The starting design was an antibody Fv directed at elongation factor 1-beta from Candidatus Lokiarchaeota. Its VH sat on acidic loops of the target, while its VL lay mainly along a neighbouring helix. All structures and outcomes here were computed, and none rests on a binding measurement.

Target: MTENKPKKKKGPKTLLGVFEIIPDDMEGLDELMEKIIKPTVEKADGIVETYRVQDIAFGAKKIIARIILKERDGGTQPLEDALMGLEEVQRAECSMVSIIS

Starting design: VH: EVQLQESGPSLVKPSQTLSLTCSVTGDSVTSSSLSWIRKFPGNKLEYMGYIKSSGYIQYHPSLKSRISITRDTSKNQYYLQLNSVTTEDTATYYCARRSLKYWGQGTSVTVSS VL: DIVLTQSPATLSVTPGDSVSLSCRASQSVAEALHWYQQKSHESPRLLIKYASTLLSGIPSRFSGSGSGTDFTLSINSVETEDFGMYFCQQVFYQPRTFGGGTKLEIK

The two are predicted to dock like this:
């Protein structure tokens, strides 16, 4: 008996993206992460692994988030676009992408 | 302190273009997104759209074919245009900033012949 | 679009009463729900962000709770300056939508 099964396409690779997010309001950033950004990332089939808040100057702040997501058409751009669609986010861009699977 | 002031006509005829200005004073130390919201008779609020400091714009899907949000950064002014208005566009129009933390006073617009 | 249903539409109370205003979403909005107050002849004022976070300068008699589809704004011992309209807003889905409002009025 031969084992000739049709070979399934492999699933997408797993990406780790470093996202830099500039919020619209510098107060309540942990709540923004927990109540808006994490759910938005999860709705896009991603996971926020970790994040930190970076003080820039004169009270300005930036969120640096490490996000795990499956490889997809357009790479990280669809998630960048989803984050840019949030009123609470002034800018969102992925500064580094690694394939981790 | 951030202050917002809407201005424009209080009466517009059907089929015309409604044009409003939002003047902003008291700069933010962060980015300066600006949102337009309207309140219809009967207390129904509608988020019309916004423009970010980068120029990124998002409109309410039902308005997308006839709305325009623009700005003049040298004047720190933002503009709303709504084409082809009907009596159903009668509302009080507001501009708001920092995710609706700061609101203008509102300007009442009636669309009538 | 996410429909937010506020109830009751009108709530008549005497100063000193404690009240609760309901906002129900047609599907889960997680905790991405804000509350606004609008008094006669004034602009809306943001009271509560993310279901339960009171903004700076808002009296502590205001509080918010809930997640998912069911949210409550509570006012402990209503004061005369509290009469007006109250609106909820979901900020999780586009387009962002408001509830129809609850009018808090003096009995």
């Amino acid at each position: 008996m031969t084992e000739n099964k049709p070979k399934k396409k492999k699933g997408p690779k797993t990406l780790l993206g470093v996202f830099e997010i500039i919020p619209d309001d510098m107060e309540g950033l942990d709540e923004l992460m927990e109540k808006i950004i994490k759910p938005t990332v999860e709705k896009a089939d991603g996971i926020v692994e970790t994040y930190r808040v970076q003080d820039i100057a004169f009270g300005a702040k930036k969120i640096i988030a490490r996000i795990i997501l499956k490889e997809r058409d357009g790479g990280t751009q669809p998630l960048e676009d989803a984050l840019m669609g949030l009123e609470e986010v002034q800018r969102a861009e992925c500064s580094m992408v690694s394939i981790i699977s | 302190e951030v202050q917002l002031q809407e201005s424009g006509p209080s009466l517009v005829k059907p089929s015309q273009t409604l044009s409003l200005t939002c003047s902003v004073t008291g700069d933010s130390v962060t980015s300066s997104s600006l949102s337009w919201i309207r309140k219809f008779p009967g207390n129904k609020l509608e988020y019309m759209g916004y423009i970010k400091s980068s120029g990124y714009i998002q409109y309410h899907p039902s308005l997308k074919s006839r709305i325009s949000i623009t700005r003049d950064t040298s004047k720190n002014q933002y503009y709303l245009q709504l084409n082809s208005v009907t009596t159903e566009d009668t509302a009080t129009y507001y501009c708001a900033r920092r995710s609706l933390k700061y609101w203008g006073q509102g300007t009442s617009v009636t669309v009538s012949s | 679009d996410i429909v937010l249903t506020q109830s009751p539409a009108t709530l008549s109370v005497t100063p000193g009463d404690s009240v609760s205003l309901s906002c129900r979403a047609s599907q889960s909005v997680a905790e991405a729900l804000h509350w606004y107050q609008q008094k006669s002849h004034e602009s809306p004022r943001l009271l509560i962000k993310y279901a339960s976070t009171l903004l700076s300068g808002i009296p502590s008699r205001f509080s918010g709770s809930g997640s998912g589809t069911d949210f409550t704004l509570s006012i402990n011992s209503v004061e005369t300056e509290d009469f007006g309209m109250y609106f909820c807003q979901q900020v999780f889905y586009q387009p962002r939508t408001f509830g129809g409002g609850t009018k808090l009025e003096i009995k």

Residues are numbered sequentially along each chain, not by an antibody scheme. VH Ser33 and Ser99 hydrogen-bonded to target Asp24, and VH Lys52 to the backbone of target Met84, Leu86 and Val89. VH Tyr47, VH Tyr50 and VL Arg96 surrounded target Glu87. On the helix, VL Glu31 paired with target Lys35, VL Tyr50 covered target Glu31 to Ile36, and VL Phe92 rested on target Pro39 and Lys43.

The first candidate, VH Ser32Asp + Ser99Pro, left the predicted hold on the target about as it was. Asp32 brought a like charge near target Asp24, and Pro99, which lacks hydrogen-bond donors, gave up the serine's bonds to that residue. The contacts did not explain why this cost so little.

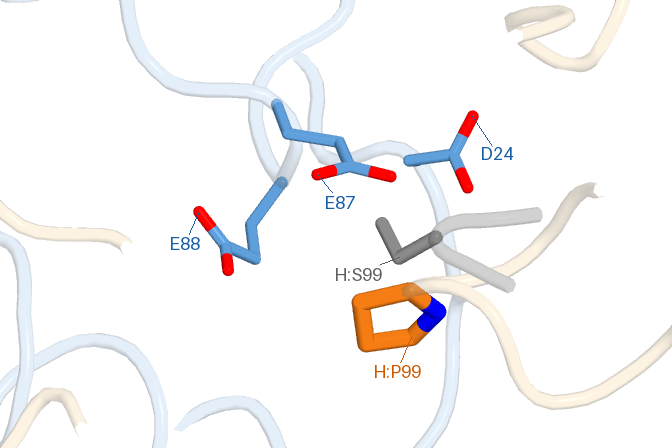
VH Ser99Pro near target Asp24, Glu87 and Glu88, with the old side chain gray, the new one orange and target residues blue. In every panel, a dashed line is a polar contact in that particular model; only those that persist from model to model count as bonds in the text.

VH Thr30Phe was predicted to be indistinguishable from the running best. Threonine had leaned on target Met26, whereas phenylalanine found no stable partner, suggesting that this contact mattered little.

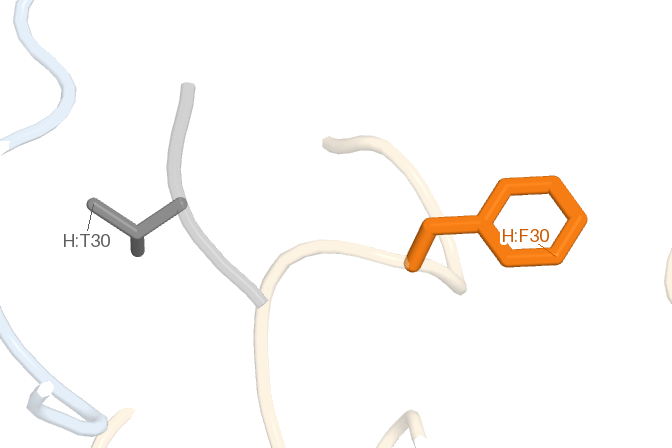
VH Thr30Phe, with the old binder laid onto the new pose and no target residue close enough to draw.

Against the running best, VH Ser99Arg + VL Phe92Asp likely lost on predicted binding. Arg99 traded hydrogen bonds with target Asp24 for a salt bridge to target Asp25, and VH Lys101 lost its own bridge there. Asp92 paired with target Lys43 but no longer covered Pro39. The new charge pairs may not have repaid what they displaced.

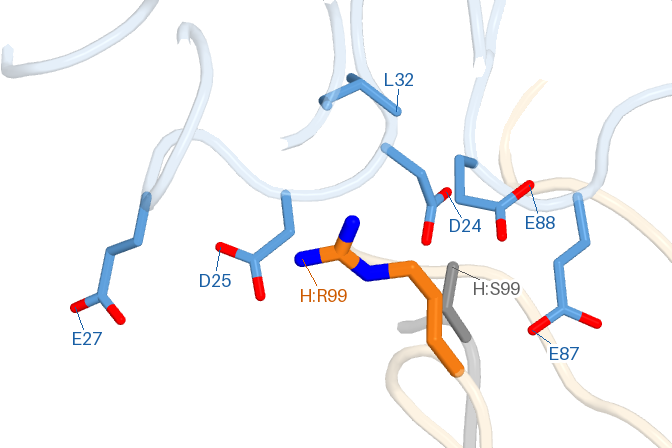
VH Ser99Arg among target Asp24, Asp25, Glu87 and Glu88.

VH Ser99Gly + VL Ala32Pro left the modelled grip essentially unchanged. Glycine dropped the hydrogen bonds to target Asp24, while proline settled against target Ile36, which alanine had only grazed. As in the first candidate, Ser99 appeared dispensable.

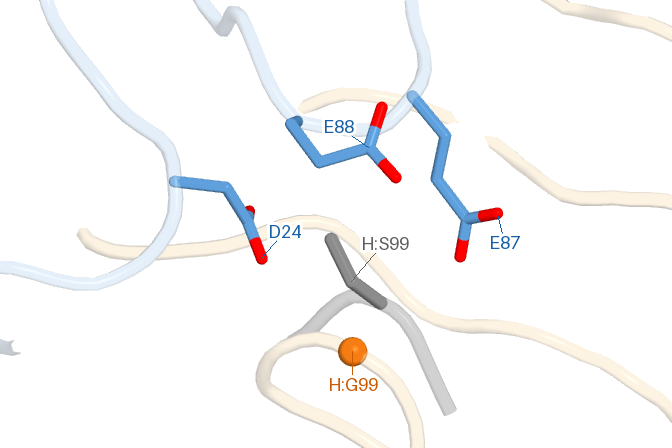
VH Ser99Gly near target Asp24, Glu87 and Glu88.

VH Ser54Asp came out of the calculation probably level with the running best. Both side chains only brushed target Met84 and Gln90, so the added charge had no evident partner.

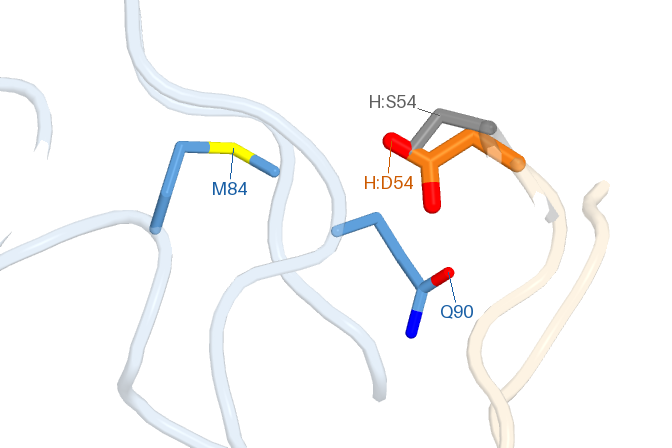
VH Ser54Asp beside target Met84 and Gln90.

Against the running best, VH Tyr50Asp likely tied on predicted binding. Aspartate lost the tyrosine's hydrogen bond to the target Gly85 backbone and its packing on target Glu87. VH Gln58 moved against Gly85, which only partly accounted for the tolerance.

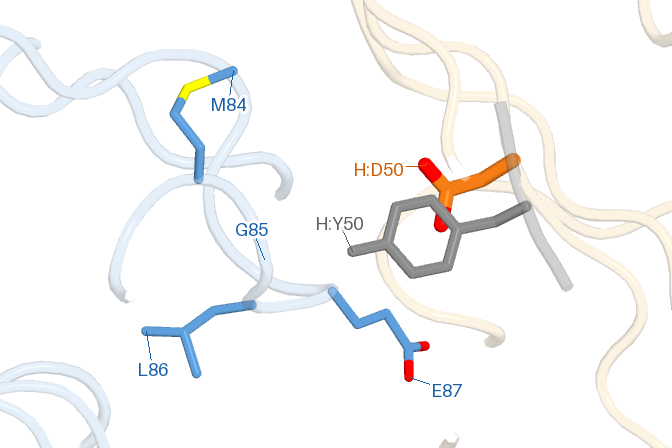
VH Tyr50Asp near target Gly85 and Glu87.

VH Ser33Thr + Gln58Leu made the predicted hold tighter and became the running best. Thr33 still bonded to target Gln90 and reached target Asp24 through its own backbone. Leu58, like the glutamine, scarcely met target Gly85. Threonine's branched side chain may have steadied the loop, but the contacts showed no clear gain and neither mutation was tested alone.

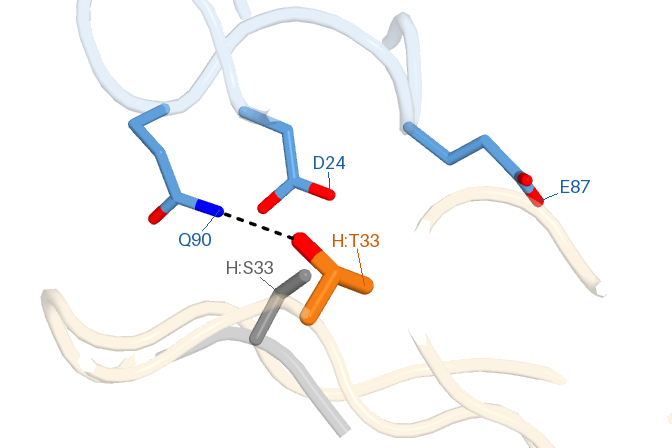
VH Ser33Thr with target Asp24, Glu87 and Gln90.

VH Lys52Tyr was predicted to bind far more loosely than the running best. Tyrosine kept hydrogen bonds to the backbone of target Met84 and Leu86, but lost the bond to Val89 and the packing on Met84 and Gln90. VH Tyr56 also came away from the target. Lysine's charged amine probably suited this cluster of backbone carbonyls at a helix end much better than a neutral hydroxyl on a rigid ring.

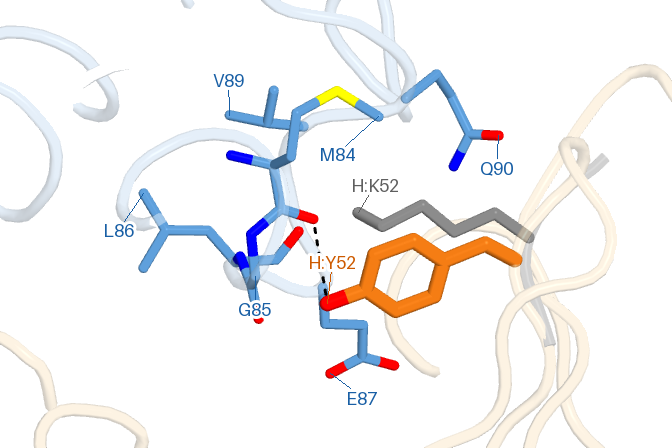
VH Lys52Tyr with target Met84, Leu86, Val89 and Gln90.

Against the running best, VH Ser35Asp likely lost on modelled binding. Serine had been almost clear of target Glu87, whereas aspartate pressed a negative charge against it, and VH Tyr47 stopped packing there. Repulsion was the plausible cause.

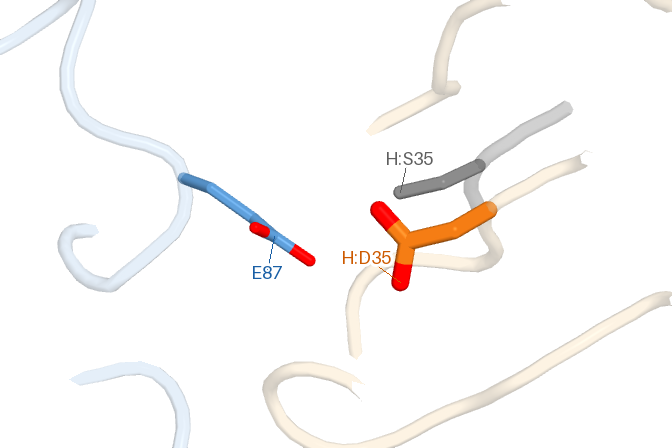
VH Ser35Asp next to target Glu87.

VH Ser99His + VL Phe92Trp loosened the computed hold. Histidine made new contacts with target Asp24, Glu87 and Glu88, and tryptophan shifted from target Lys43 toward Ile36 while staying on Pro39. Meanwhile VH Tyr50 lost its bond to target Gly85, and VH Lys52 and Tyr56 slipped off target Met84. The added bulk may have disturbed the fit, though the two mutations could not be separated.

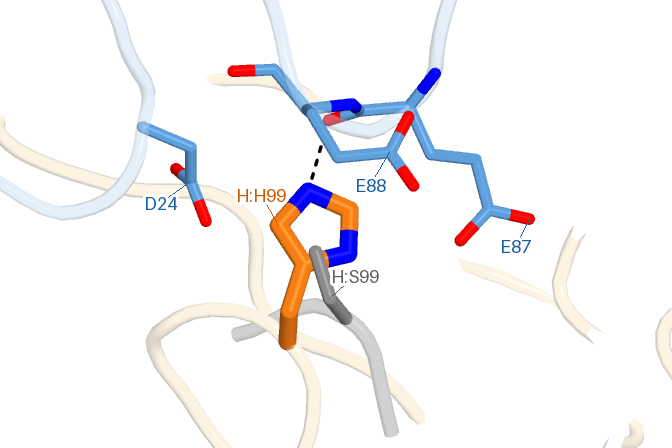
VH Ser99His among target Asp24, Glu87 and Glu88.

VL Glu31Gly was computed to be probably looser than the running best. Glutamate had both lain along target Lys35 and formed a salt bridge with it, and glycine could do neither. This suggested that the pairing contributed to the interface.

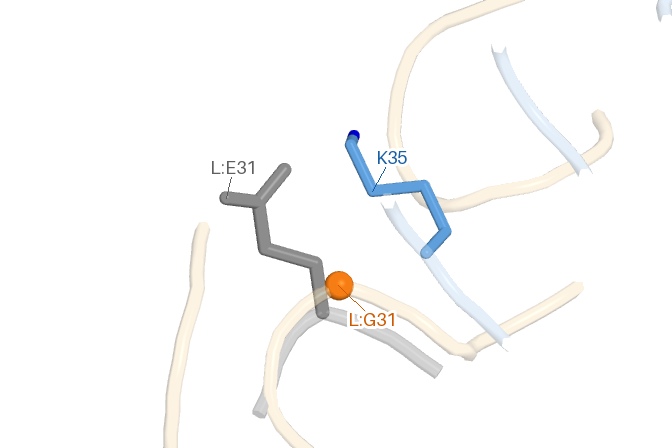
VL Glu31Gly opposite target Lys35.

Against the running best, VH Ser53Pro likely drew on predicted binding. Serine's backbone and side-chain hydrogen bonds to target Gln90 gave way to packing by the proline ring, apparently an even exchange.

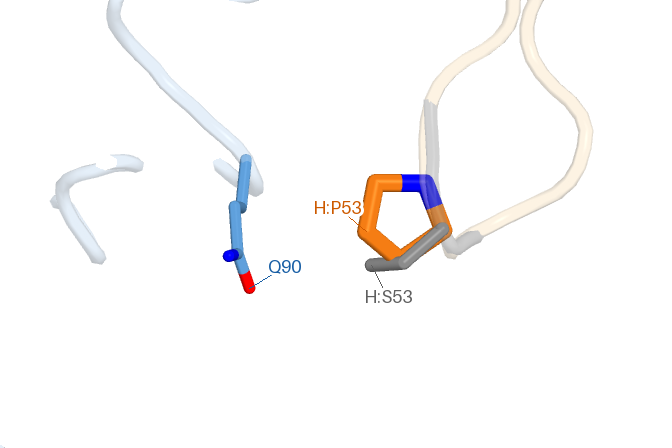
VH Ser53Pro beside target Gln90.

VL Phe92Leu tightened the modelled hold and was carried forward. Leucine preserved the packing on target Pro39 and Lys43 and the backbone hydrogen bond to Lys43. Around it, VL Ala30 gained contact with target Pro39, VL Val91 with Ile36 and VL Arg96 with Glu87. A smaller hydrophobic residue probably let the loops seat closer, consistent with the poorer candidates that carried aspartate or tryptophan here.

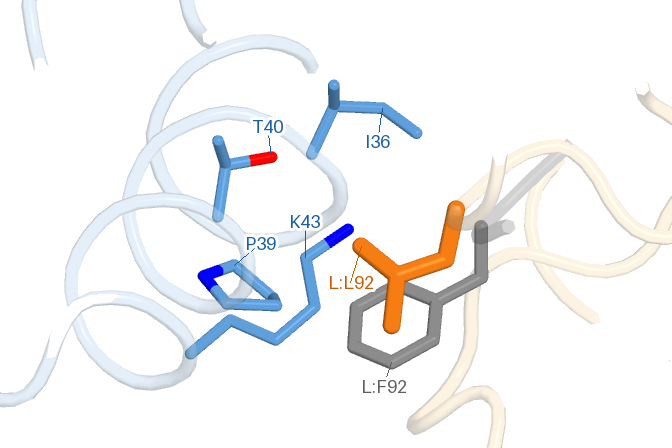
VL Phe92Leu against target Ile36, Pro39, Thr40 and Lys43.

VH Ser32His + Ser54Ile was predicted to be tighter and became the running best. Ser32 had by then been hydrogen-bonding to target Asp24, and histidine both packed on that residue and bonded to its backbone. Isoleucine supplied nonpolar contact with target Met84, which serine had hardly reached. VH Lys52 also gained packing on target Val89, and VH Arg98 a salt bridge to target Asp25. Either mutation, or both, could have produced the gain.

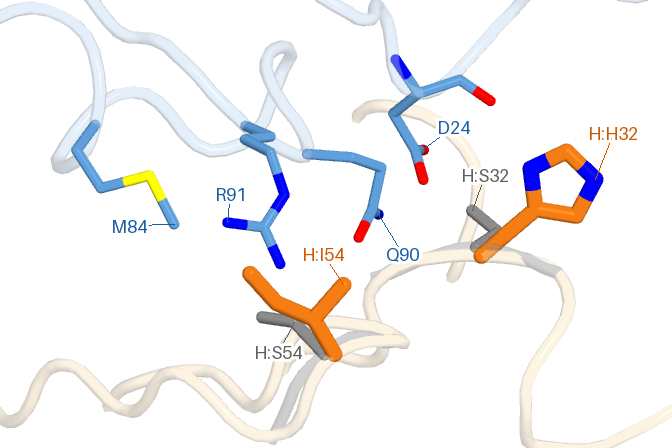
VH Ser32His + Ser54Ile with target Asp24, Met84, Gln90 and Arg91.

Against the running best, VH Tyr50Arg + Ile54Val likely lost on computed binding. Arginine retained the bond to the target Gly85 backbone but no longer packed on Glu87 and formed no salt bridge with it. The shorter valine left target Met84 for Arg91. Since aspartate had been tolerated at VH position 50, the loss may have come from valine or from arginine's particular fit.

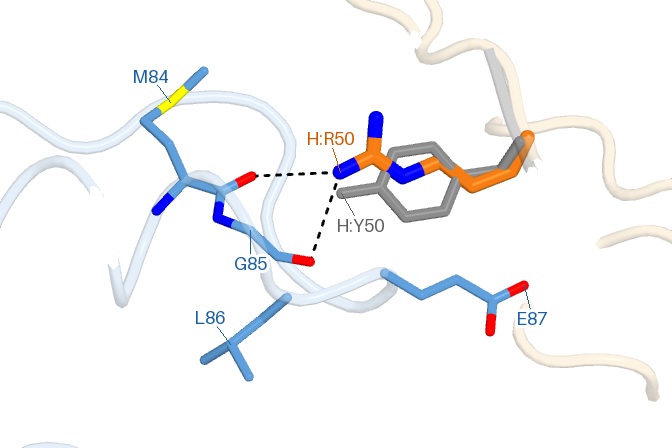
VH Tyr50Arg near target Gly85 and Glu87.

VH Ser35Gln + VL Val91Ile left the predicted hold much as before. Glutamine reached target Glu87 without the negative charge that aspartate had brought, which perhaps explained its acceptance. Isoleucine lay on target Ile36 as valine had, while VL Leu92 lost its packing on target Lys43.

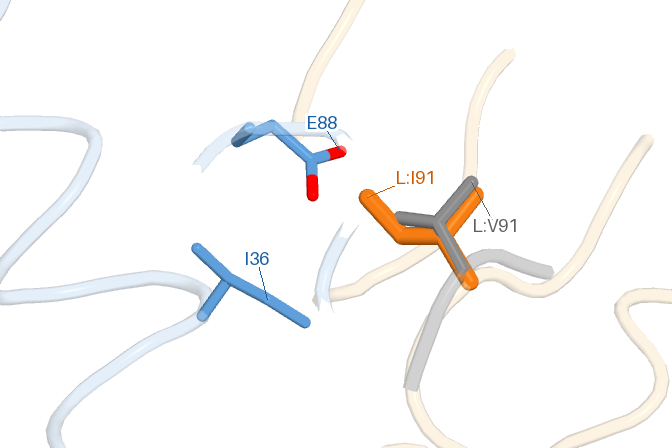
VL Val91Ile near target Ile36 and Glu88.

VH Tyr56Trp + VL Glu31Ile was modelled as far looser than the running best. Tryptophan still covered target Met84 and Gly85, but VH Ile54 lost contact with Met84 and VH Lys52 its packing on Val89. Ile31 touched target Lys35 without a salt bridge. That missing charge echoed the glycine result, and crowding by tryptophan may have added to the loss.

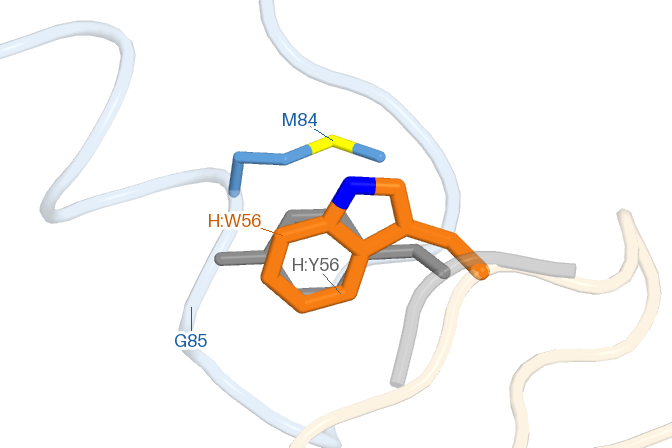
VH Tyr56Trp over target Met84 and Gly85.

Against the running best, VH Tyr56Asn + Arg98Lys likely tied on predicted binding. Asparagine gave up most of the tyrosine's contact with target Met84 and Gly85, and lysine touched target Asp25 without retaining the salt bridge. VH Ile54 also left Met84, while VH Thr33 gained a bond to the target Glu87 backbone. The contacts did not fully explain the tie.

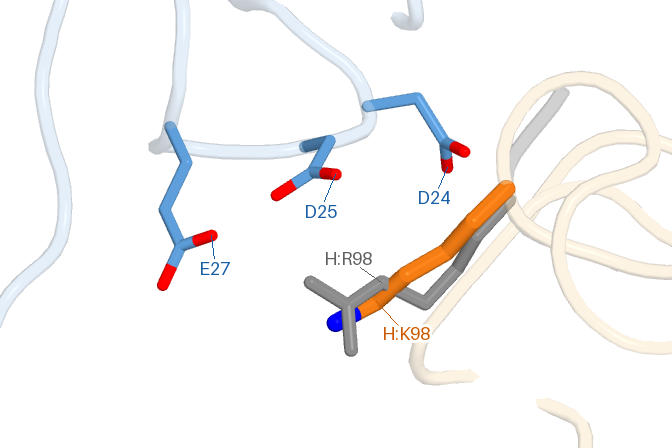
VH Arg98Lys near target Asp24, Asp25 and Glu27.

The best design overall carried VH Ser32His + Ser33Thr + Ser54Ile + Gln58Leu and VL Phe92Leu. It was predicted to bind far better than the starting design, with a confidently modelled interface.

Final design: VH: EVQLQESGPSLVKPSQTLSLTCSVTGDSVTSHTLSWIRKFPGNKLEYMGYIKSIGYILYHPSLKSRISITRDTSKNQYYLQLNSVTTEDTATYYCARRSLKYWGQGTSVTVSS VL: DIVLTQSPATLSVTPGDSVSLSCRASQSVAEALHWYQQKSHESPRLLIKYASTLLSGIPSRFSGSGSGTDFTLSINSVETEDFGMYFCQQVLYQPRTFGGGTKLEIK

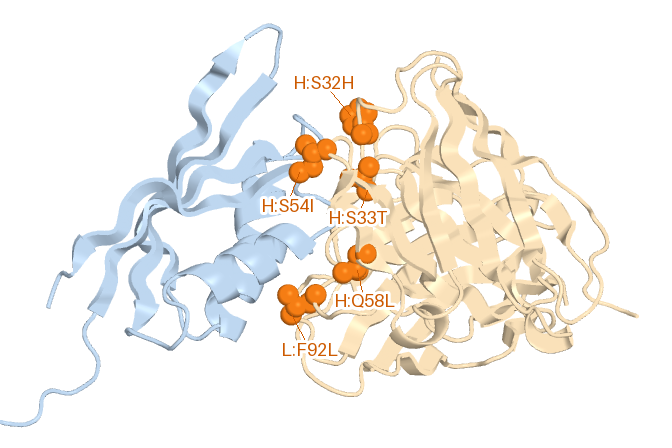
The final complex, with the target pale blue, the binder pale orange and side chains that differ from the start as orange spheres.

The predictions favored a binder that held both the target's loops and its helix. The clearest requirements were lysine at VH 52, bonding to the backbone of target Met84, Leu86 and Val89, glutamate at VL 31 opposite target Lys35, and a medium-sized hydrophobic residue such as leucine at VL 92, over target Pro39 and Lys43. VH His32 and Thr33 at target Asp24, Ile54 at target Met84, and Leu58 were favored only as parts of paired mutations. VH Tyr47, VL Arg96 and VL Tyr50 kept their places at target Glu87 and the helix but were never varied, whereas VH 30 and 53 accepted the substitutions tried. The predictions argued against tyrosine at VH 52, an acid at VH 35 beside target Glu87, and removal of the charge at VL 31. Less certainly, they also disfavored bulky replacements at VH 56, VH 99 and VL 92.